Designing an antibody against CbpM

The starting design is an antibody Fv that sits with both chains against the chaperone modulatory protein CbpM from Maricaulis. All structures and binding effects here are computed rather than measured.

Target: MSENLTANEIIDAVAALTAERLTTYIEIGIIMPIQGEAGPLFAPVDCARLQLICELEQSHELADEALEMVMSLVDQLHSARADLQALGAAVDAQPVAVREQVLAAWRARRGG

Starting design: VH: QITLKESGPTLVKPTQTLTLTCTFSGFSLNTGPIAVSWIRQPPGKALEWLASIRVFDYKRYNPSLKSRLTVTKDTSKNQVVLTMTNMDPVDTATYYCARINRYYFDYWGQGTLVTVSS VL: DIQMTQSPSSLSTSVGDRVTITCRASQDVFNRLAWYQQKPGKAPKLLIYDVFRLQSGVASRFSGSGSGTDFTFTISSLQPEDVATYFCQQSLLSLSTFGQGTKLEIK

A model of the two together, with the target as the first chain:
């Protein structure tokens, strides 16, 4: 399990990330650090987000709106996957007869 | 139980500086997703966001009003303070403080009406 | 500055009717959109966030949809307690703006 990183640690861990850019990402709201004892801490998901942001900025000259677009799409994808996983677990917890009814209805809607 | 309450003067003369305090309870301003914001609503008109403050004093201001606004916090008192300079009668409005969870205002104070007149 | 334009500005309809309110953004807001209810003399109340997600404790008759610049708020069956003004809000780059509101009344 990865631990939370300090600002200095995440700047060192993410290629091309600077303190100035990190401050900008926090100010516009695409990165949301948590309170640590000695300053901001960044969860592993923040590190992954920063890696993506910095790779995109290196590959493409993106305005802040375009960064928000990408991060919003990433958030929507993760949320949809989480919803689907939760729904799948809820269906799996049902008796076999209920599961088979749901699966039959699902197949009918996806069949053409 | 999450609550926020606005306090400060209800009458201000033109050109004076308005200072409002938001006192909140039931949460701390110490996590990244959480912010406290100021929003105003002139009588019968739309809401207008003014400013937000997050952990580590990260701040955002309405660009059209930025030169007149300052937001600060006192974490030990669970307070956020808005200062708005050079008040004018058009600034007469109900002023709300509200909590942001990520992007949206999920809890609001009751608001305080501030009237700007001679 | 992103402008949010609501339609209609006011609406009068009957209990039990389906209510639809639209909100158009001057540019794409990338799903950073919410809907609020405000009753006379009260602070706004968050109903829907991220376009379609219900806030905890909000009745299931409220829903939202849309994408890009065009968003829709729906009350499936109007109740007497739903008389209020409804606002959309966007928060792109943490720079929030609100629609001008739609005043909903019962005939």
């Amino acid at each position: 399990m990865s631990e939370n990183l300090t600002a200095n640690e995440i700047i060192d861990a993410v290629a091309a990330l600077t303190a100035e850019r990190l401050t900008t990402y926090i100010e516009i709201g695409i990165i949301m650090p948590i309170q640590g004892e000695a300053g901001p801490l960044f969860a592993p998901v923040d590190c992954a987000r920063l890696q993506l942001i910095c790779e995109l900025e290196q590959s493409h000259e993106l305005a802040d709106e375009a960064l928000e677009m990408v991060m919003s799409l990433v958030d929507q994808l993760h949320s949809a996957r989480a919803d689907l996983q939760a729904l799948g677990a809820a269906v799996d917890a049902q008796p076999v007869a209920v599961r088979e009814q749901v699966l039959a209805a699902w197949r009918a809607r996806r069949g053409g | 139980q999450i609550t926020l309450k606005e306090s400060g003067p209800t009458l201000v003369k033109p050109t004076q500086t308005l200072t409002l305090t938001c006192t909140f309870s039931g949460f701390s301003l110490n996590t990244g997703p959480i912010a406290v914001s100021w929003i105003r609503q002139p009588p019968g008109k739309a809401l207008e966001w003014l400013a937000s403050i997050r952990v580590f004093d990260y701040k955002r201001y309405n660009p059209s009003l930025k030169s007149r606004l300052t937001v600060t916090k006192d974490t030990s008192k669970n307070q956020v303070v808005l200062t708005m300079t050079n008040m004018d009668p058009v600034d007469t409005a109900t002023y709300y403080c509200a909590r942001i969870n990520r992007y949206y205002f999920d809890y609001w104070g009751q608001g305080t009406l501030v009237t700007v007149s001679s | 500055d992103i402008q949010m334009t609501q339609s209609p500005s006011s609406l009068s309809t009957s209990v039990g009717d389906r209510v639809t309110i639209t909100c158009r953004a001057s540019q794409d807001v990338f799903n950073r959109l919410a809907w609020y209810q405000q009753k006379p003399g009260k602070a706004p109340k968050l109903l829907i966030y991220d376009v379609f997600r219900l806030q905890s404790g909000v009745a299931s008759r409220f829903s939202g949809s849309g994408s890009g610049t065009d968003f829709t708020f729906t009350i499936s069956s109007l109740q007497p307690e739903d008389v209020a003004t409804y606002f959309c809000q966007q928060s792109l780059l943490s720079l929030s703006t609100f629609g001008q509101g739609t005043k909903l009344e019962i005939k």

Numbering runs sequentially along each chain. The heavy chain covers the target from Ile26 to Pro40, pairing backbones with Pro33 and Gln35. The light chain lies along a helical stretch, where its arginines meet target Glu68, Asp75 and Asp83.

Would heavy-chain Tyr58Phe/light-chain Asn31Ala hurt the antibody's grip? No, predicted binding improves, and this variant becomes the current lead. Heavy-chain Tyr58 rests only on target Ile26, while phenylalanine also reaches Thr23 and Glu27, perhaps fitting the helix better without a hydroxyl. Light-chain Ala31 gives up a hydrogen bond to target Gln76. Neither swap can be credited separately.

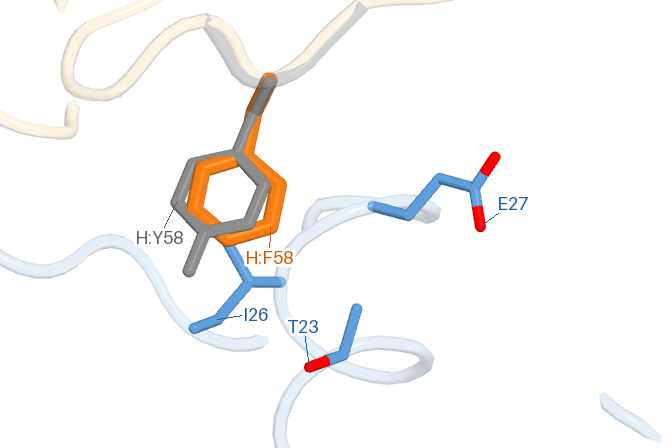
Heavy-chain Tyr58Phe, old side chain gray and new orange, beside target Thr23, Ile26 and Glu27 in blue. Throughout, dashed lines are the polar contacts of just the one model drawn; a bond that most other predictions lack is treated as absent in the text.

Is light-chain Phe52Tyr/Ser94Pro a better binder than the current lead? No, it is predicted to be far poorer. Light-chain Phe52 has no steady contact, while Ser94 hydrogen-bonds to the backbone of target Ile28, a bond proline cannot donate. The variant cannot be placed reliably, so the cause stays open.

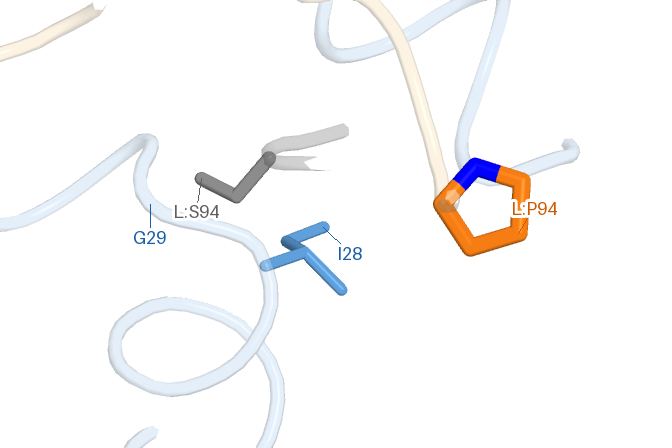
Light-chain Ser94Pro, overlaid on the earlier pose, near target Ile28 and Gly29.

Following heavy-chain Arg60Lys/light-chain Arg53Leu, how does binding compare? It is computed to be much worse, with no trustworthy arrangement. In the lead, heavy-chain Arg60 bonds to the backbone of target Glu27, and light-chain Arg53 engages target Ser79 and Asp83. Lysine may fall short, and leucine offers neither a side-chain hydrogen bond nor a charge.

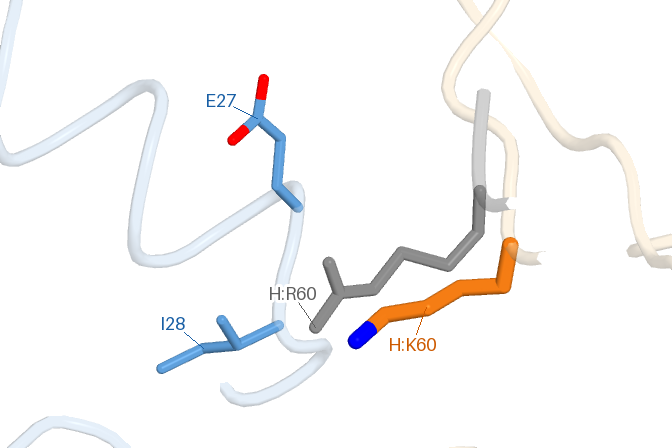
Heavy-chain Arg60Lys beside target Glu27 and Ile28.

If you try light-chain Arg32Lys/Leu92Ile, what would you anticipate? The prediction is a decline. Light-chain Arg32 forms salt bridges with target Glu68 and Asp75 and leans on Ser72, whereas lysine keeps only Glu68. Isoleucine touches that glutamate as leucine does, so losing arginine's broad charged tip is the likelier cause.

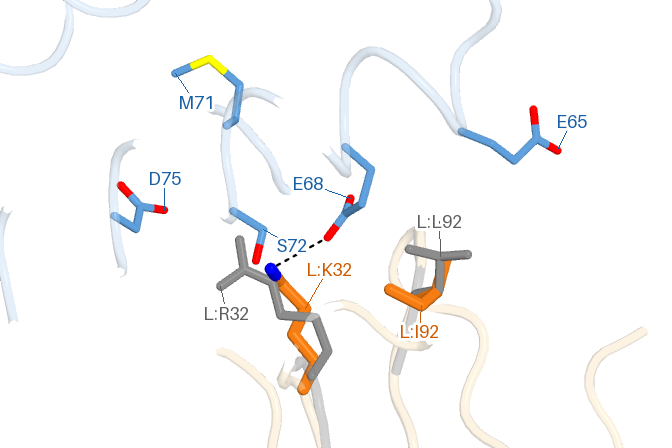
Light-chain Arg32Lys/Leu92Ile among target Glu65, Glu68, Ser72 and Asp75.

Is heavy-chain Phe58Tyr/light-chain Ala31Gly worse than the current lead? Yes, its modelled binding is weaker. The restored tyrosine loses target Thr23 and Glu27, while glycine, like alanine, only grazes the target. Reduced ring contact may be responsible, though glycine could also loosen its loop.

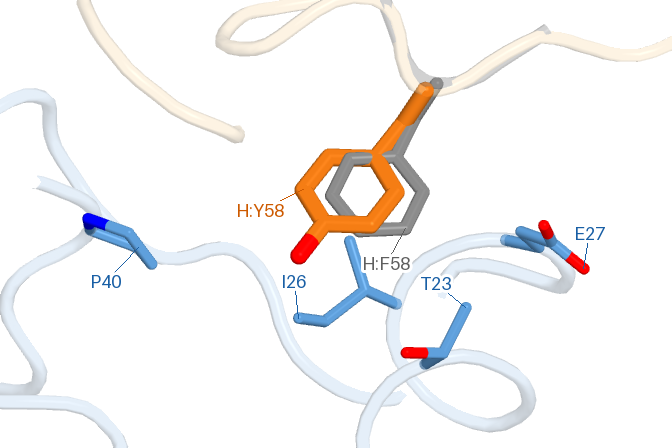
Heavy-chain Phe58Tyr with target Thr23, Ile26, Glu27 and Pro40.

Would heavy-chain Phe58Tyr/light-chain Ala31Thr weaken the grip? Yes, it is expected to. Tyrosine again contacts only target Ile26. Threonine touches target Gln76 and hydrogen-bonds to Ser72, but light-chain Phe30 loses its backbone bond to that serine, so the new bond may be merely a trade.

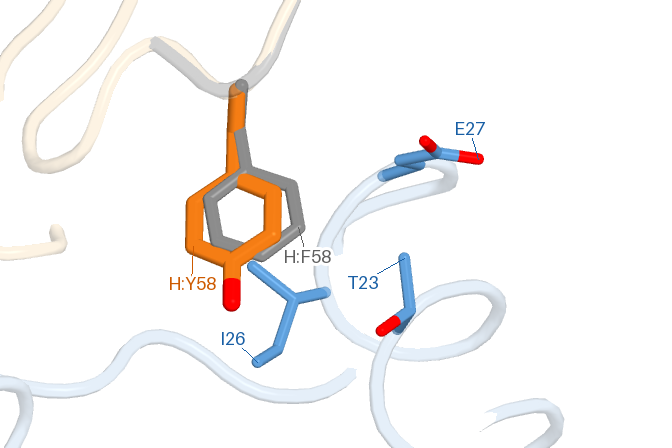
Heavy-chain Phe58Tyr against target Thr23, Ile26 and Glu27.

Does heavy-chain Phe58Tyr/light-chain Arg32Tyr make a better binder? No, the prediction is far poorer, and the binding position is uncertain. Beyond changing the heavy-chain ring, this variant removes the charge that pairs with target Glu68 and Asp75, which plausibly explains the larger drop.

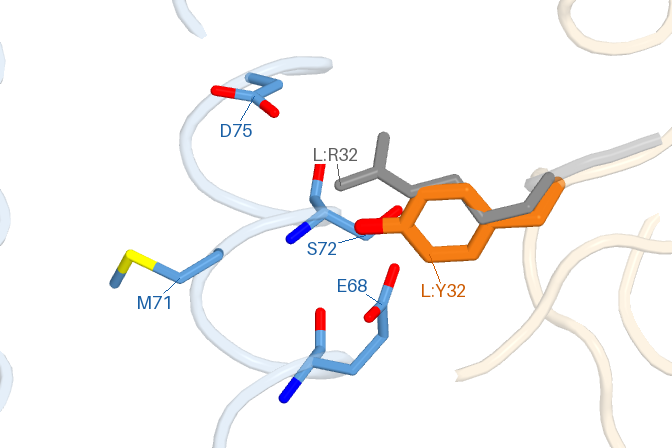
Light-chain Arg32Tyr, overlaid on the earlier pose, near target Glu68, Met71, Ser72 and Asp75.

After heavy-chain Pro33Arg/light-chain Ser94Pro, how does the antibody compare? It is predicted to bind better and becomes the current lead. Heavy-chain Arg33 rests on target Met32, as its predecessor does. Light-chain Pro94 trades the bond to target Ile28 for contact with Glu65.

Elsewhere, heavy-chain Arg102 gains a salt bridge with target Asp75 and light-chain Phe30 reaches target Leu73, while some heavy-chain packing is lost. The benefit may come from this wider resettling. Evidently the light-chain proline can be tolerated, depending on its company.

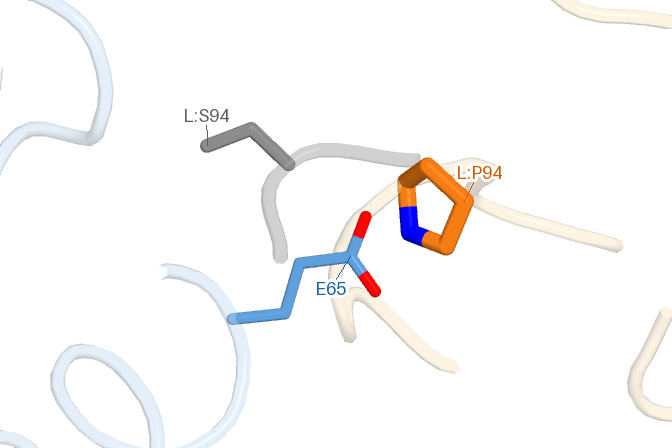
Light-chain Ser94Pro beside target Glu65, with the old binder overlaid on the new pose.

What would you expect from heavy-chain Asn30Ser/Phe58Tyr? Computed binding declines. Serine preserves the backbone bond to target Gln35, while tyrosine keeps target Ile26 and Glu27 but loses Thr23. Suspicion again falls on the hydroxyl, although that swap is never tested alone.

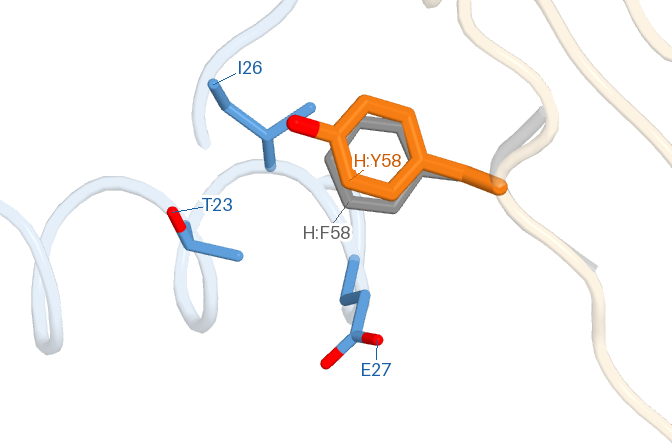
Heavy-chain Phe58Tyr alongside target Thr23, Ile26 and Glu27.

Is heavy-chain Arg102Gly/light-chain Pro94Gly worse at binding? Yes, it is predicted to be far worse. Heavy-chain Gly102 loses the salt bridge to target Asp75 and only brushes Met32, and light-chain Gly94 lets go of target Glu65. Light-chain Arg32 picks up the aspartate again, apparently too little to offset lost packing and potentially floppier loops.

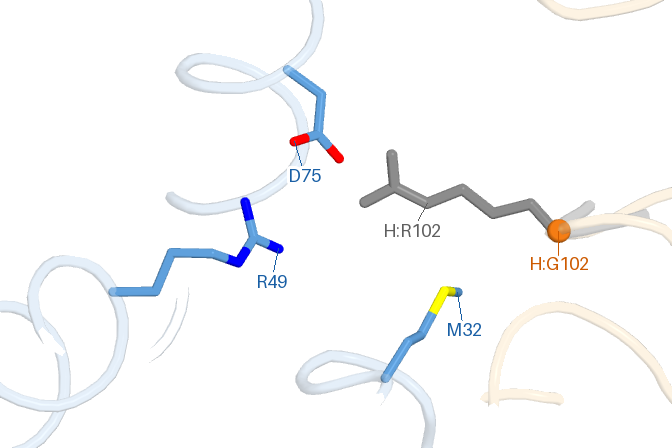
Heavy-chain Arg102Gly near target Met32, Arg49 and Asp75.

Would heavy-chain Arg33Glu/Phe56Asn hurt the grip? Yes, modelled binding falls sharply, leaving no dependable placement. The lead's heavy-chain Phe56 covers target Gln35, Gly39 and Pro40, a surface that small, polar asparagine probably cannot span. The charge reversal beside target Met32 may also contribute.

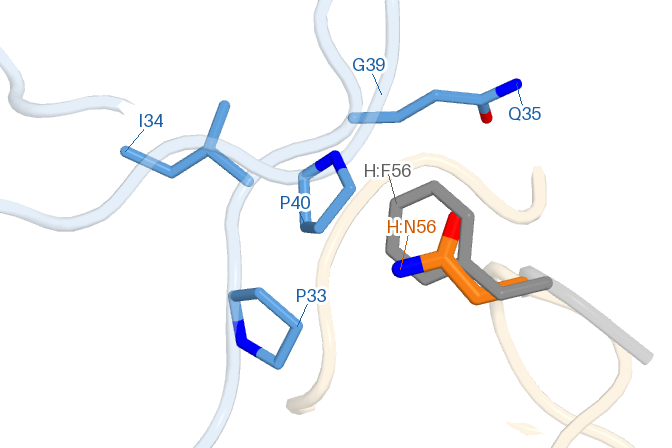
Heavy-chain Phe56Asn with target Pro33, Ile34, Gln35, Gly39 and Pro40.

Is heavy-chain Arg33Asn/light-chain Leu93Lys a better binder than the lead? No, it is computed to be much poorer, and its contacts are unresolved. Light-chain Leu93 nestles against target Ile28, Glu65 and Glu68. Despite those acids, the spot may favor a compact nonpolar group over lysine, though asparagine could also cover target Met32 less well.

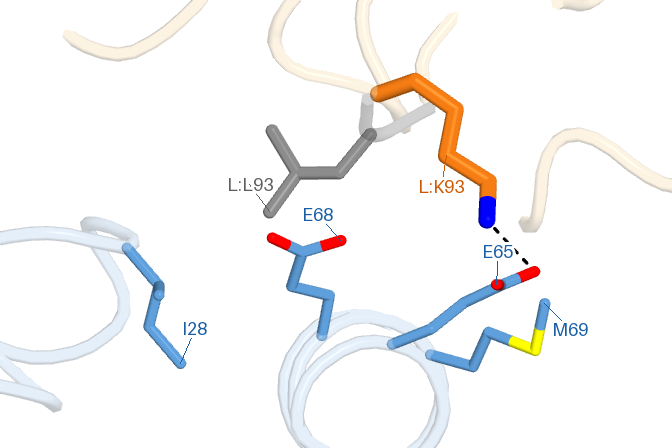
Light-chain Leu93Lys among target Ile28, Glu65, Glu68 and Met69.

Following heavy-chain Thr31Met/Gly32Trp, how does binding fare? It is predicted to be far worse, with no clear docking position. Heavy-chain Thr31 only skims the target, but Gly32 bonds backbone to backbone with target Pro33. Bulky side chains may prevent so close an approach.

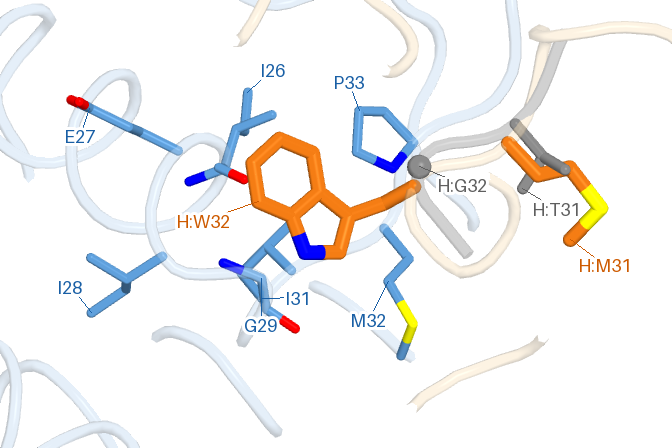
Heavy-chain Thr31Met/Gly32Trp, overlaid on the earlier pose, near target Ile26, Gly29, Met32 and Pro33.

If you try heavy-chain Asn30Leu/light-chain Arg32Tyr, what should happen? Predicted binding drops steeply, and the fit cannot be established. Leucine could in principle keep the backbone bond to target Gln35. Tyrosine cannot reproduce arginine's salt bridge with target Glu68, making it the stronger suspect.

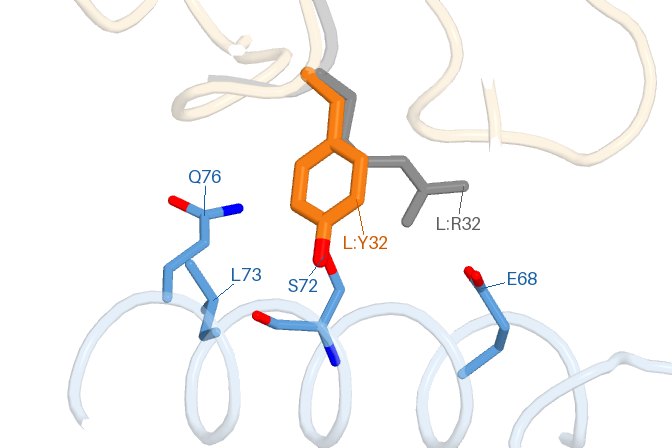
Light-chain Arg32Tyr, overlaid on the earlier pose, beside target Glu68, Ser72, Leu73 and Gln76.

Is heavy-chain Arg54Ile/light-chain Arg53Leu worse than the current lead? Yes, much worse in the prediction, which yields no convincing complex. Heavy-chain Arg54 lightly touches target Ile26, Glu27 and Gly29, whereas light-chain Arg53 bonds to target Ser79 and Asp83. Losing those bonds seems the greater cost, but both swaps remove positive charge facing an acidic target.

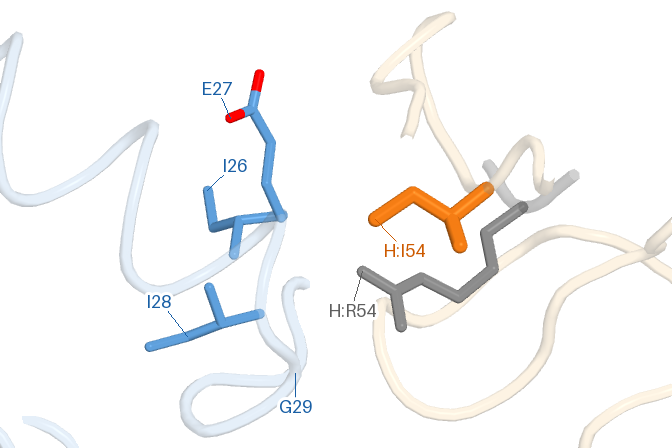
Heavy-chain Arg54Ile near target Ile26, Glu27, Ile28 and Gly29.

The best design overall carries heavy-chain Pro33Arg/Tyr58Phe and light-chain Asn31Ala/Ser94Pro. It is predicted to bind far better than the start, with moderate confidence in its interface.

Final design: VH: QITLKESGPTLVKPTQTLTLTCTFSGFSLNTGRIAVSWIRQPPGKALEWLASIRVFDFKRYNPSLKSRLTVTKDTSKNQVVLTMTNMDPVDTATYYCARINRYYFDYWGQGTLVTVSS VL: DIQMTQSPSSLSTSVGDRVTITCRASQDVFARLAWYQQKPGKAPKLLIYDVFRLQSGVASRFSGSGSGTDFTFTISSLQPEDVATYFCQQSLLPLSTFGQGTKLEIK

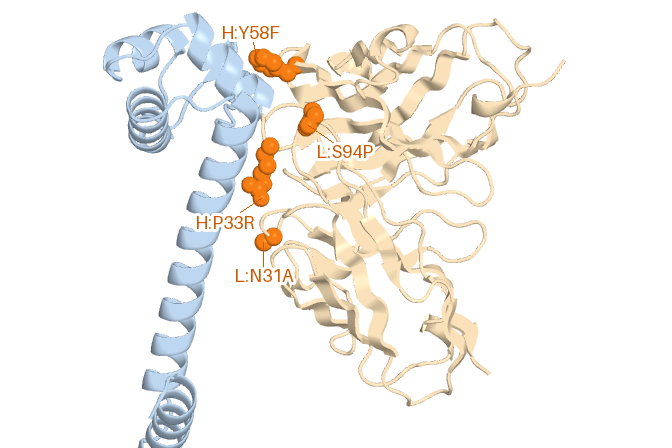
The final complex, target pale blue and binder pale orange, with side chains that differ from the start as orange spheres.

The predictions favor arginines facing the target's acidic helix: light-chain Arg32 at Glu68, heavy-chain Arg102 at Asp75 and light-chain Arg53 at Asp83. They also favor nonpolar packing, with heavy-chain Phe58 around target Ile26, heavy-chain Phe56 on the target's strands and light-chain Leu93 beside target Ile28. Heavy-chain Arg33 and light-chain Pro94 are favored as a pair, and heavy-chain Gly32 appears best left small for backbone pairing.

Because the swaps come in pairs, these individual preferences are inferences. They argue against shortening or neutralizing the arginines, adding polar groups at the nonpolar contacts, and crowding the place where the backbones meet.